User: What surface does this minibinder cover on its target, the thiol:disulfide interchange protein from Endozoicomonas?

Target: MPLSVMAASFSQGTHYNVLPDFKKSETPEVREAFSVYCPACYQWDQGVVGDLQKRLELKDIPFNQSHVAFMGNYADKISQALAITKGTEKYTPVKKAIFKALQEDRIGDWKKDEDFFKVLAEAGLSKREWTFGVNDPVVRKRMKRWSQLESSVRSVPSFIVNNKYIINLSSIKSFDEFYSLIDYLLEK

Starting binder: MKFIHLIFLIFRYFDADEEEQPKIYKKLLVKAKKEGVTVEELKEFLKEYDEMAKKFGFIYRHRR

Here is the predicted structure of the unmutated complex.
Amino acid sequence: MPLSVMAASFSQGTHYNVLPDFKKSETPEVREAFSVYCPACYQWDQGVVGDLQKRLELKDIPFNQSHVAFMGNYADKISQALAITKGTEKYTPVKKAIFKALQEDRIGDWKKDEDFFKVLAEAGLSKREWTFGVNDPVVRKRMKRWSQLESSVRSVPSFIVNNKYIINLSSIKSFDEFYSLIDYLLEK
Amino acid sequence: MKFIHLIFLIFRYFDADEEEQPKIYKKLLVKAKKEGVTVEELKEFLKEYDEMAKKFGFIYRHRR
């Protein structure tokens, strides 16, 4: 019998909302919708995402990420690179290299596609791997899934639990509360 | 990750209406000092976030 009093303090409309067009997943999961152009997403990537992933792994709960392409001139190509590498050891290095280029090195936009692909190659995604990945049906399906979520997300970062519950981060006062809300939503 | 301990207050700042936003900014100044973030660093982060959102449109503006 669960005895968590903290679970009873969260309410729909205040701490989370229901995504009406999405079906609740059959098994627990957490997904972040993020953009590499978003400064807040970079703060989360540096300070929270790794710990959240480890916390969920201890519970055998998958943590996924979806890149949204509604910000920035290279957003579509960035989503492509991240979708190609997702589920491989190259995802994290490629993601971090792109974040660093945009958020620390302040390049804003690449002037030439070659300079963008140089960032990818240095992070471990070769142009050859890009070319094969662009045409990979699994990658294309992932891109379509990310695009569908993108149309339902109004801000980033966003955290979606069980494909149904989206957290209202502006209502959250601390990371302890954030993790408690995730635990609460995972059991709904 | 200099700003991570301010992040929830920053989300409230950008979500707030014109009446509340200055009040939340004062809270941000107090917390920034506690966390060792200078006023100049905080202002630059908020400015960059606002400029990026305006340039690319609408990421934090979800008030409808």

Reply: It covers a hydrophobic patch around the target's Trp44, Phe175 and Phe178, the helical stretch from Pro39 to Gln46, and neighboring loops. Every structure and binding outcome here is computed, not measured.

User: Each step is compared with the parent sequence, the best design so far. What does the mutation F45T do?

Reply: The binder's Phe45, in helix 3, rests against target Pro39 and Gln43. Threonine is predicted to impair binding. It makes no lasting target contact, and the binder's N-terminus loses three backbone hydrogen bonds. A polar side chain may suit this position poorly.

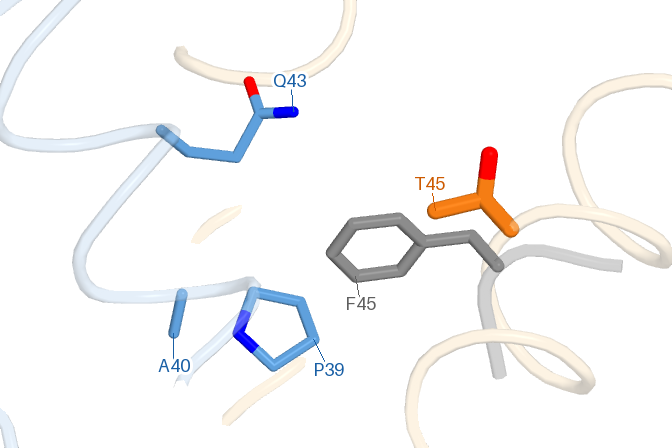
F45T near target Pro39, Ala40 and Gln43, with the old side chain gray, the new one orange and target residues blue. In every panel, a dashed line is a polar contact in that particular model; the discussion ignores those that don't recur across predictions.

User: What about F3S?

Reply: Phe3, in the binder's opening loop, lies against target Gln43 and shares a backbone hydrogen bond with it. The calculation disfavors serine. It only grazes Gln43, suggesting that the ring helps seat this loop.

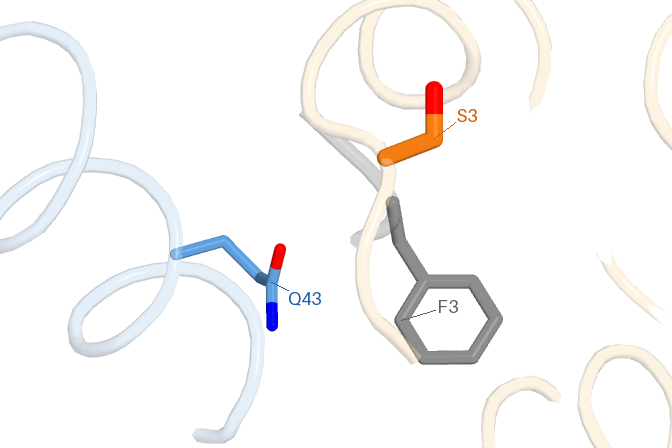
F3S beside target Gln43.

User: And I7F?

Reply: Ile7, in binder helix 1, touches target Ala40, Gln43 and Trp44. This variant is predicted to bind more weakly. Phenylalanine keeps those partners, but three N-terminal backbone hydrogen bonds to the target disappear, perhaps because its bulk shifts the binder.

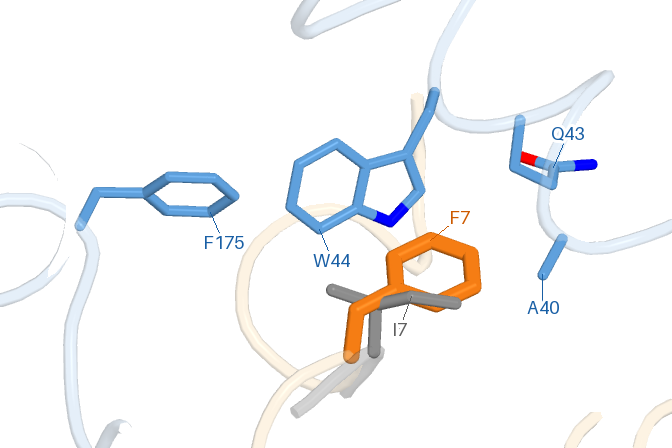
I7F among target Ala40, Gln43, Trp44 and Phe175.

User: How does F8Y fare?

Reply: Phe8, in the same helix, nestles among target Trp44, Ile172, Ser174, Phe175 and Phe178. Tyrosine is predicted to be very harmful. No reliable bound arrangement emerges, but burying a hydroxyl in this largely nonpolar pocket is plausibly costly.

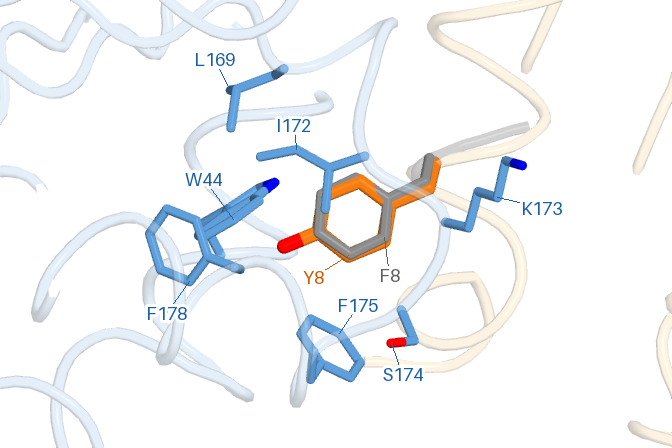
F8Y with target Trp44, Ile172, Phe175 and Phe178.

User: What happens with F45Y?

Reply: This again replaces the binder ring touching target Pro39 and Gln43, and the calculation disfavors it. Tyrosine merely brushes those residues and Ala40. As with threonine, polarity may be the problem.

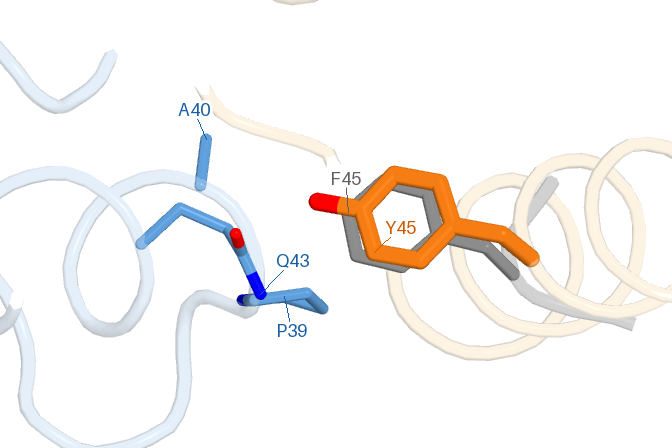
F45Y near target Pro39, Ala40 and Gln43.

User: And F56Y together with I59T?

Reply: Binder Phe56, in helix 3, touches target Met71 and Gly72; Ile59, in the following loop, touches target Phe70, Met71, Ser155 and Val156. The pair is predicted to improve binding and enters the parent sequence. Tyr56 keeps both partners, Thr59 skims target Arg154 and Ser155, and binder Phe58 and His62 gain contacts with target Ser155 and Asn168, respectively. The loop may settle better, though neither mutation can be credited alone.

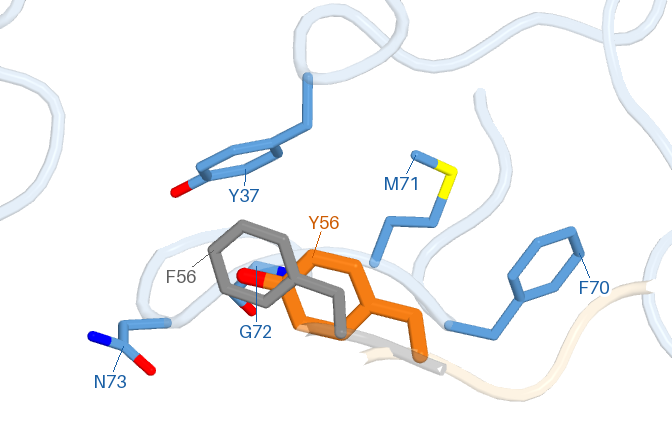
F56Y near target Tyr37, Phe70, Met71 and Gly72.

User: What does R63F do?

Reply: Arg63, in the binder's tail, has no stable target contact. Predicted binding is essentially unchanged, so arginine stays. Phenylalanine reaches target Tyr16, Asn17, Ile166 and Asn168, without evident benefit.

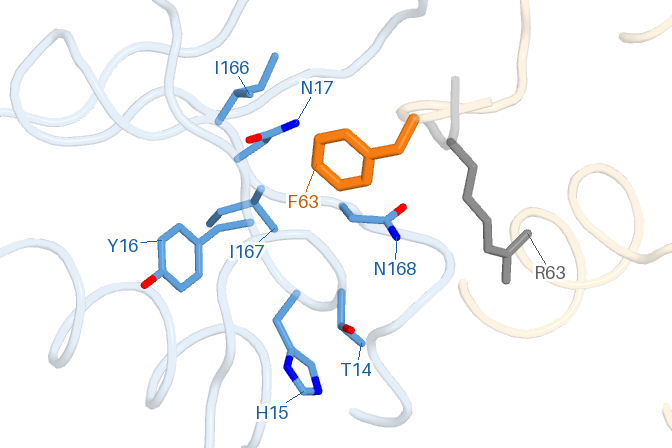
R63F near target Tyr16, Asn17, Ile166 and Asn168.

User: How about F8R?

Reply: Binder Phe8 fills the target's Trp44 pocket, now also touching Lys173 there. Arginine is strongly disfavored by the calculation. Its placement is uncertain, but a charge probably fits badly among these hydrophobic residues.

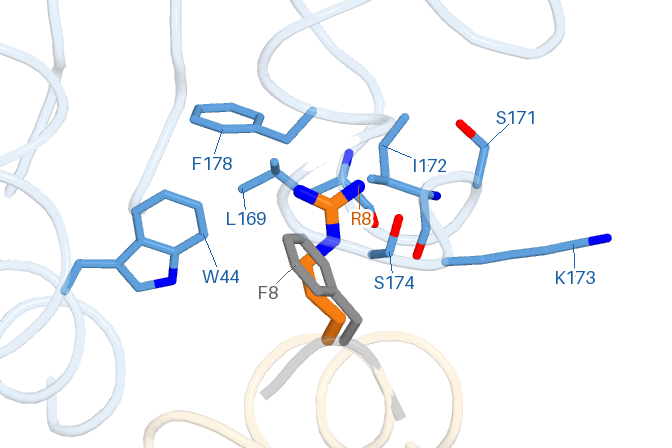
F8R, laid onto the parent's pose, with target Trp44, Ile172 and Phe178.

User: And F8D?

Reply: Swapping that same pocket-filling ring for aspartate is predicted to impair binding severely. Again there is no dependable model of the complex; a short, charged side chain would likely shed water without filling the space.

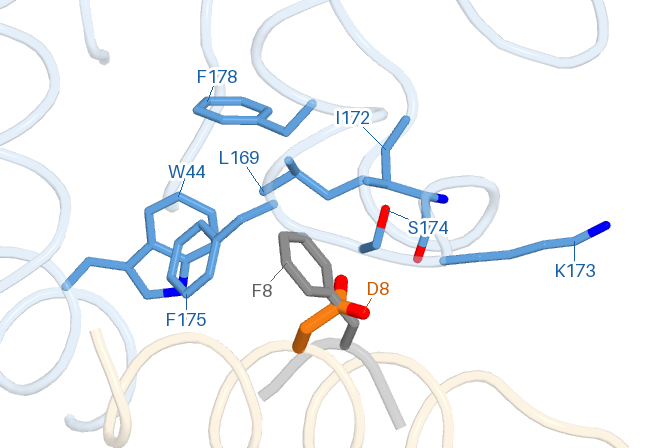
F8D with target Trp44, Ile172, Phe175 and Phe178.

User: What about the step combining F11E and R12T?

Reply: In binder helix 1, Phe11 contacts target Ala40, Trp44, Pro157, Leu169 and Ser170, while Arg12 grazes target Ser170, Ile172 and Lys173. The combination is predicted to be harmful. Glu11 retains only Leu169 and Ser170, and Thr12 hydrogen-bonds to the Ser170 backbone. Lost aromatic packing is a plausible cause, but the two effects cannot be separated.

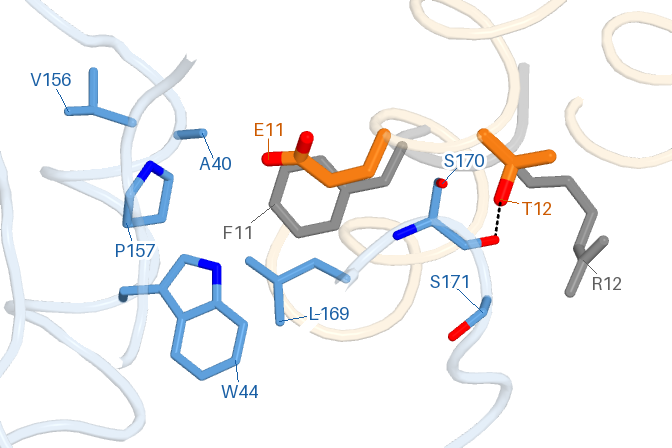
F11E and R12T near target Ala40, Trp44, Leu169 and Ser170.

User: What does M1G do?

Reply: Binder Met1 touches target Gln46 and makes a backbone hydrogen bond with it. Glycine is predicted to be harmless, though it is not retained. The packing goes but the bond survives, so the side chain seems dispensable.

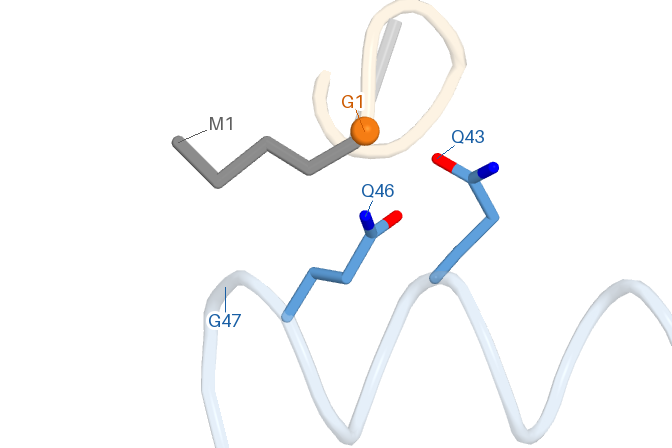
M1G near target Gln43, Gln46 and Gly47.

User: And F11Y?

Reply: Binder Phe11 sits among target Ala40, Trp44, Pro157, Leu169 and Ser170. With tyrosine, the design is predicted to bind more tightly and becomes the parent sequence. The ring keeps all those partners except Pro157 and adds a hydrogen bond to Trp44. This site apparently welcomes a polar group when aromatic packing is preserved.

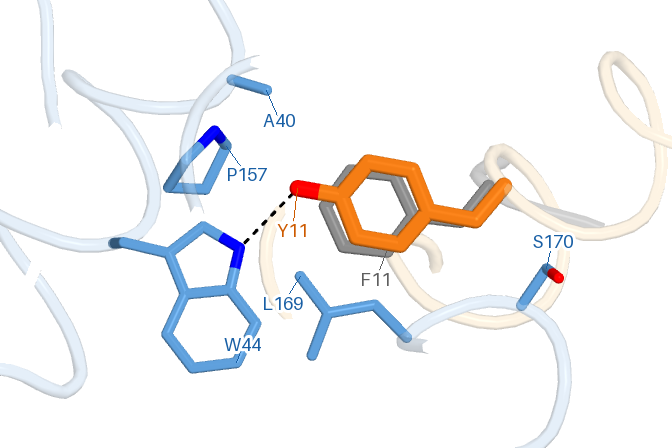
F11Y among target Ala40, Trp44, Pro157, Leu169 and Ser170.

User: How does F8V fare?

Reply: Binder Phe8 still spans the target pocket from Ile172 to Trp44 and Phe178. The calculation heavily disfavors valine. It touches target Ile172, Lys173 and Phe175 but misses Trp44, Ser174 and Phe178, suggesting that reach matters as well as hydrophobicity.

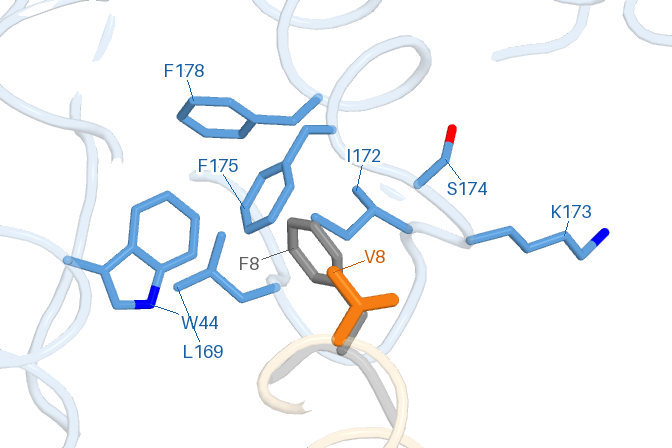
F8V with target Trp44, Ile172, Lys173, Phe175 and Phe178.

User: What about M1S?

Reply: Binder Met1 now lies against target Gln46 and Gly47. Serine leaves predicted binding about level, and methionine stays. Serine touches Gln46 without the backbone hydrogen bond, so that bond also looks expendable.

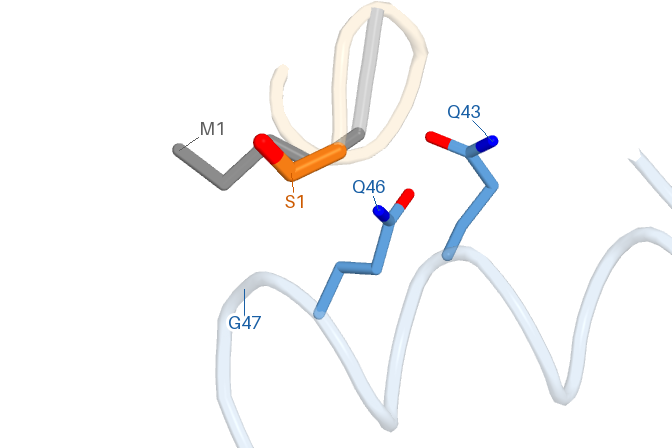
M1S near target Gln43, Gln46 and Gly47.

User: And R61K?

Reply: Arg61, in the binder's tail, only brushes target Asn168. The mutation is predicted to be neutral and is not kept. Lysine skims target Asn168 and Ser170, preserving the charge at what is probably a peripheral position.

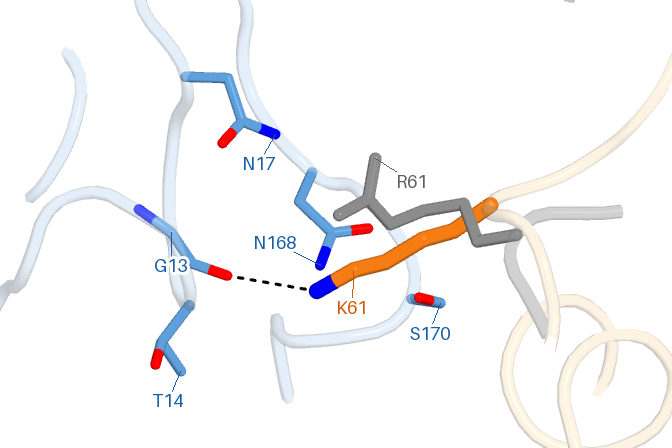
R61K near target Asn17, Asn168 and Ser170.

User: What happens with F45L?

Reply: Binder Phe45 still rests on target Pro39 and Gln43. Leucine is predicted to be helpful and joins the parent sequence. It has no persistent target contact, and three N-terminal backbone hydrogen bonds vanish, but binder Tyr11, Arg12 and Tyr49 gain packing against target Pro157, Ser170 and Pro39, respectively. Leucine's own contacts cannot explain the gain; being nonpolar and helix-friendly, it may position its neighbors better than threonine or tyrosine does.

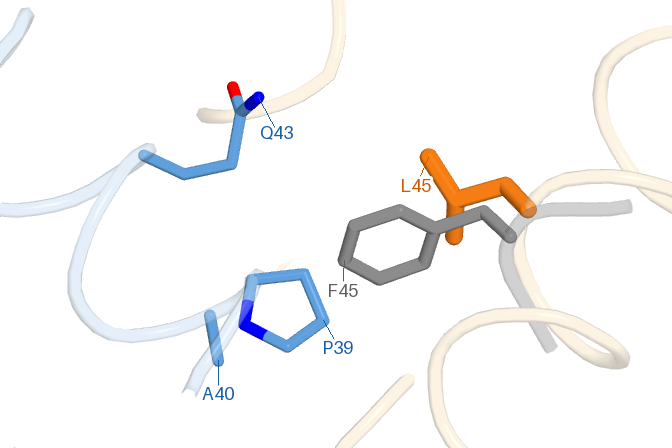
F45L near target Pro39, Ala40 and Gln43.

User: And R63F on this parent sequence?

Reply: Binder Arg63 still lacks a steady partner on the target. Here the calculation favors phenylalanine, which is carried forward. It touches target Asn17, while binder His62 gains contact with target Ser158 and a hydrogen bond to the Pro157 backbone. Binder Tyr11 leaves target Trp44 and Pro157 and hydrogen-bonds to the Val156 backbone instead. Since this mutation is neutral on the earlier parent, its benefit may depend on F11Y, F45L or both.

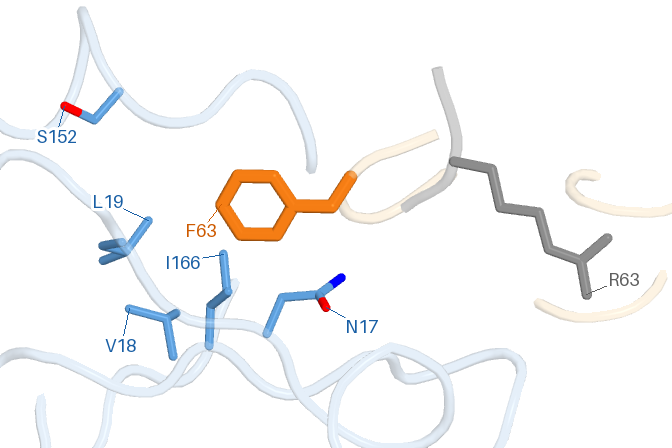
R63F, with the old binder laid onto the new pose, near target Asn17, Val18 and Ile166.

User: Which design comes out best overall?

Reply: The one carrying F11Y, F45L, F56Y, I59T and R63F. It is predicted to bind far more tightly than the start, with a confidently modelled interface.

Its sequence: MKFIHLIFLIYRYFDADEEEQPKIYKKLLVKAKKEGVTVEELKELLKEYDEMAKKYGFTYRHFR

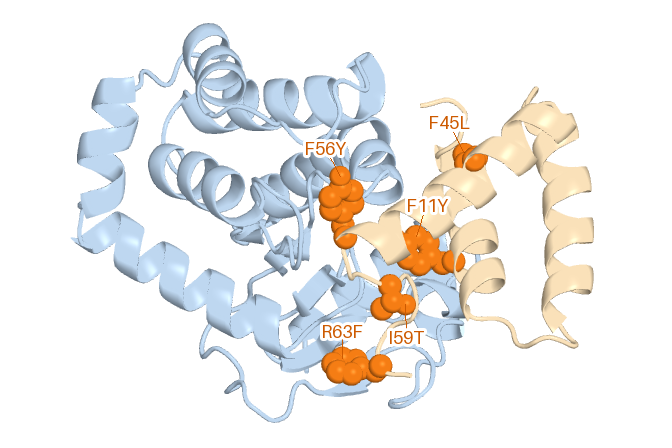
The final complex, with the target pale blue, the binder pale orange and side chains that differ from the start as orange spheres.

User: So what does this target want from a binder?

Reply: The predictions favor a hydrophobic face on binder helix 1: Ile4 against target Val48 and Phe175, Ile7 against target Trp44, and above all Phe8 in the pocket lined by target Trp44, Phe175 and Phe178. Binder position 11 does best with tyrosine, offering both a ring and a hydrogen bond. In the model, binder Asp15 also hydrogen-bonds to target Ser170 and binder Glu48 forms a salt bridge with target Arg106, though neither is varied.

Binder Tyr49, Met52, Tyr56 and Phe58 cover the target around Tyr37, Pro39 and Phe70, with leucine preferred at binder position 45. In the binder's tail, Thr59 and His62 hydrogen-bond along target Arg154 to Pro157, while the value of binder Phe63 depends on context.

Binder positions 1 and 61 tolerate the substitutions tried. The predictions argue against serine at 3, phenylalanine at 7, hydroxyl-bearing side chains at 45 and, most strongly, a smaller, more polar or charged residue at 8.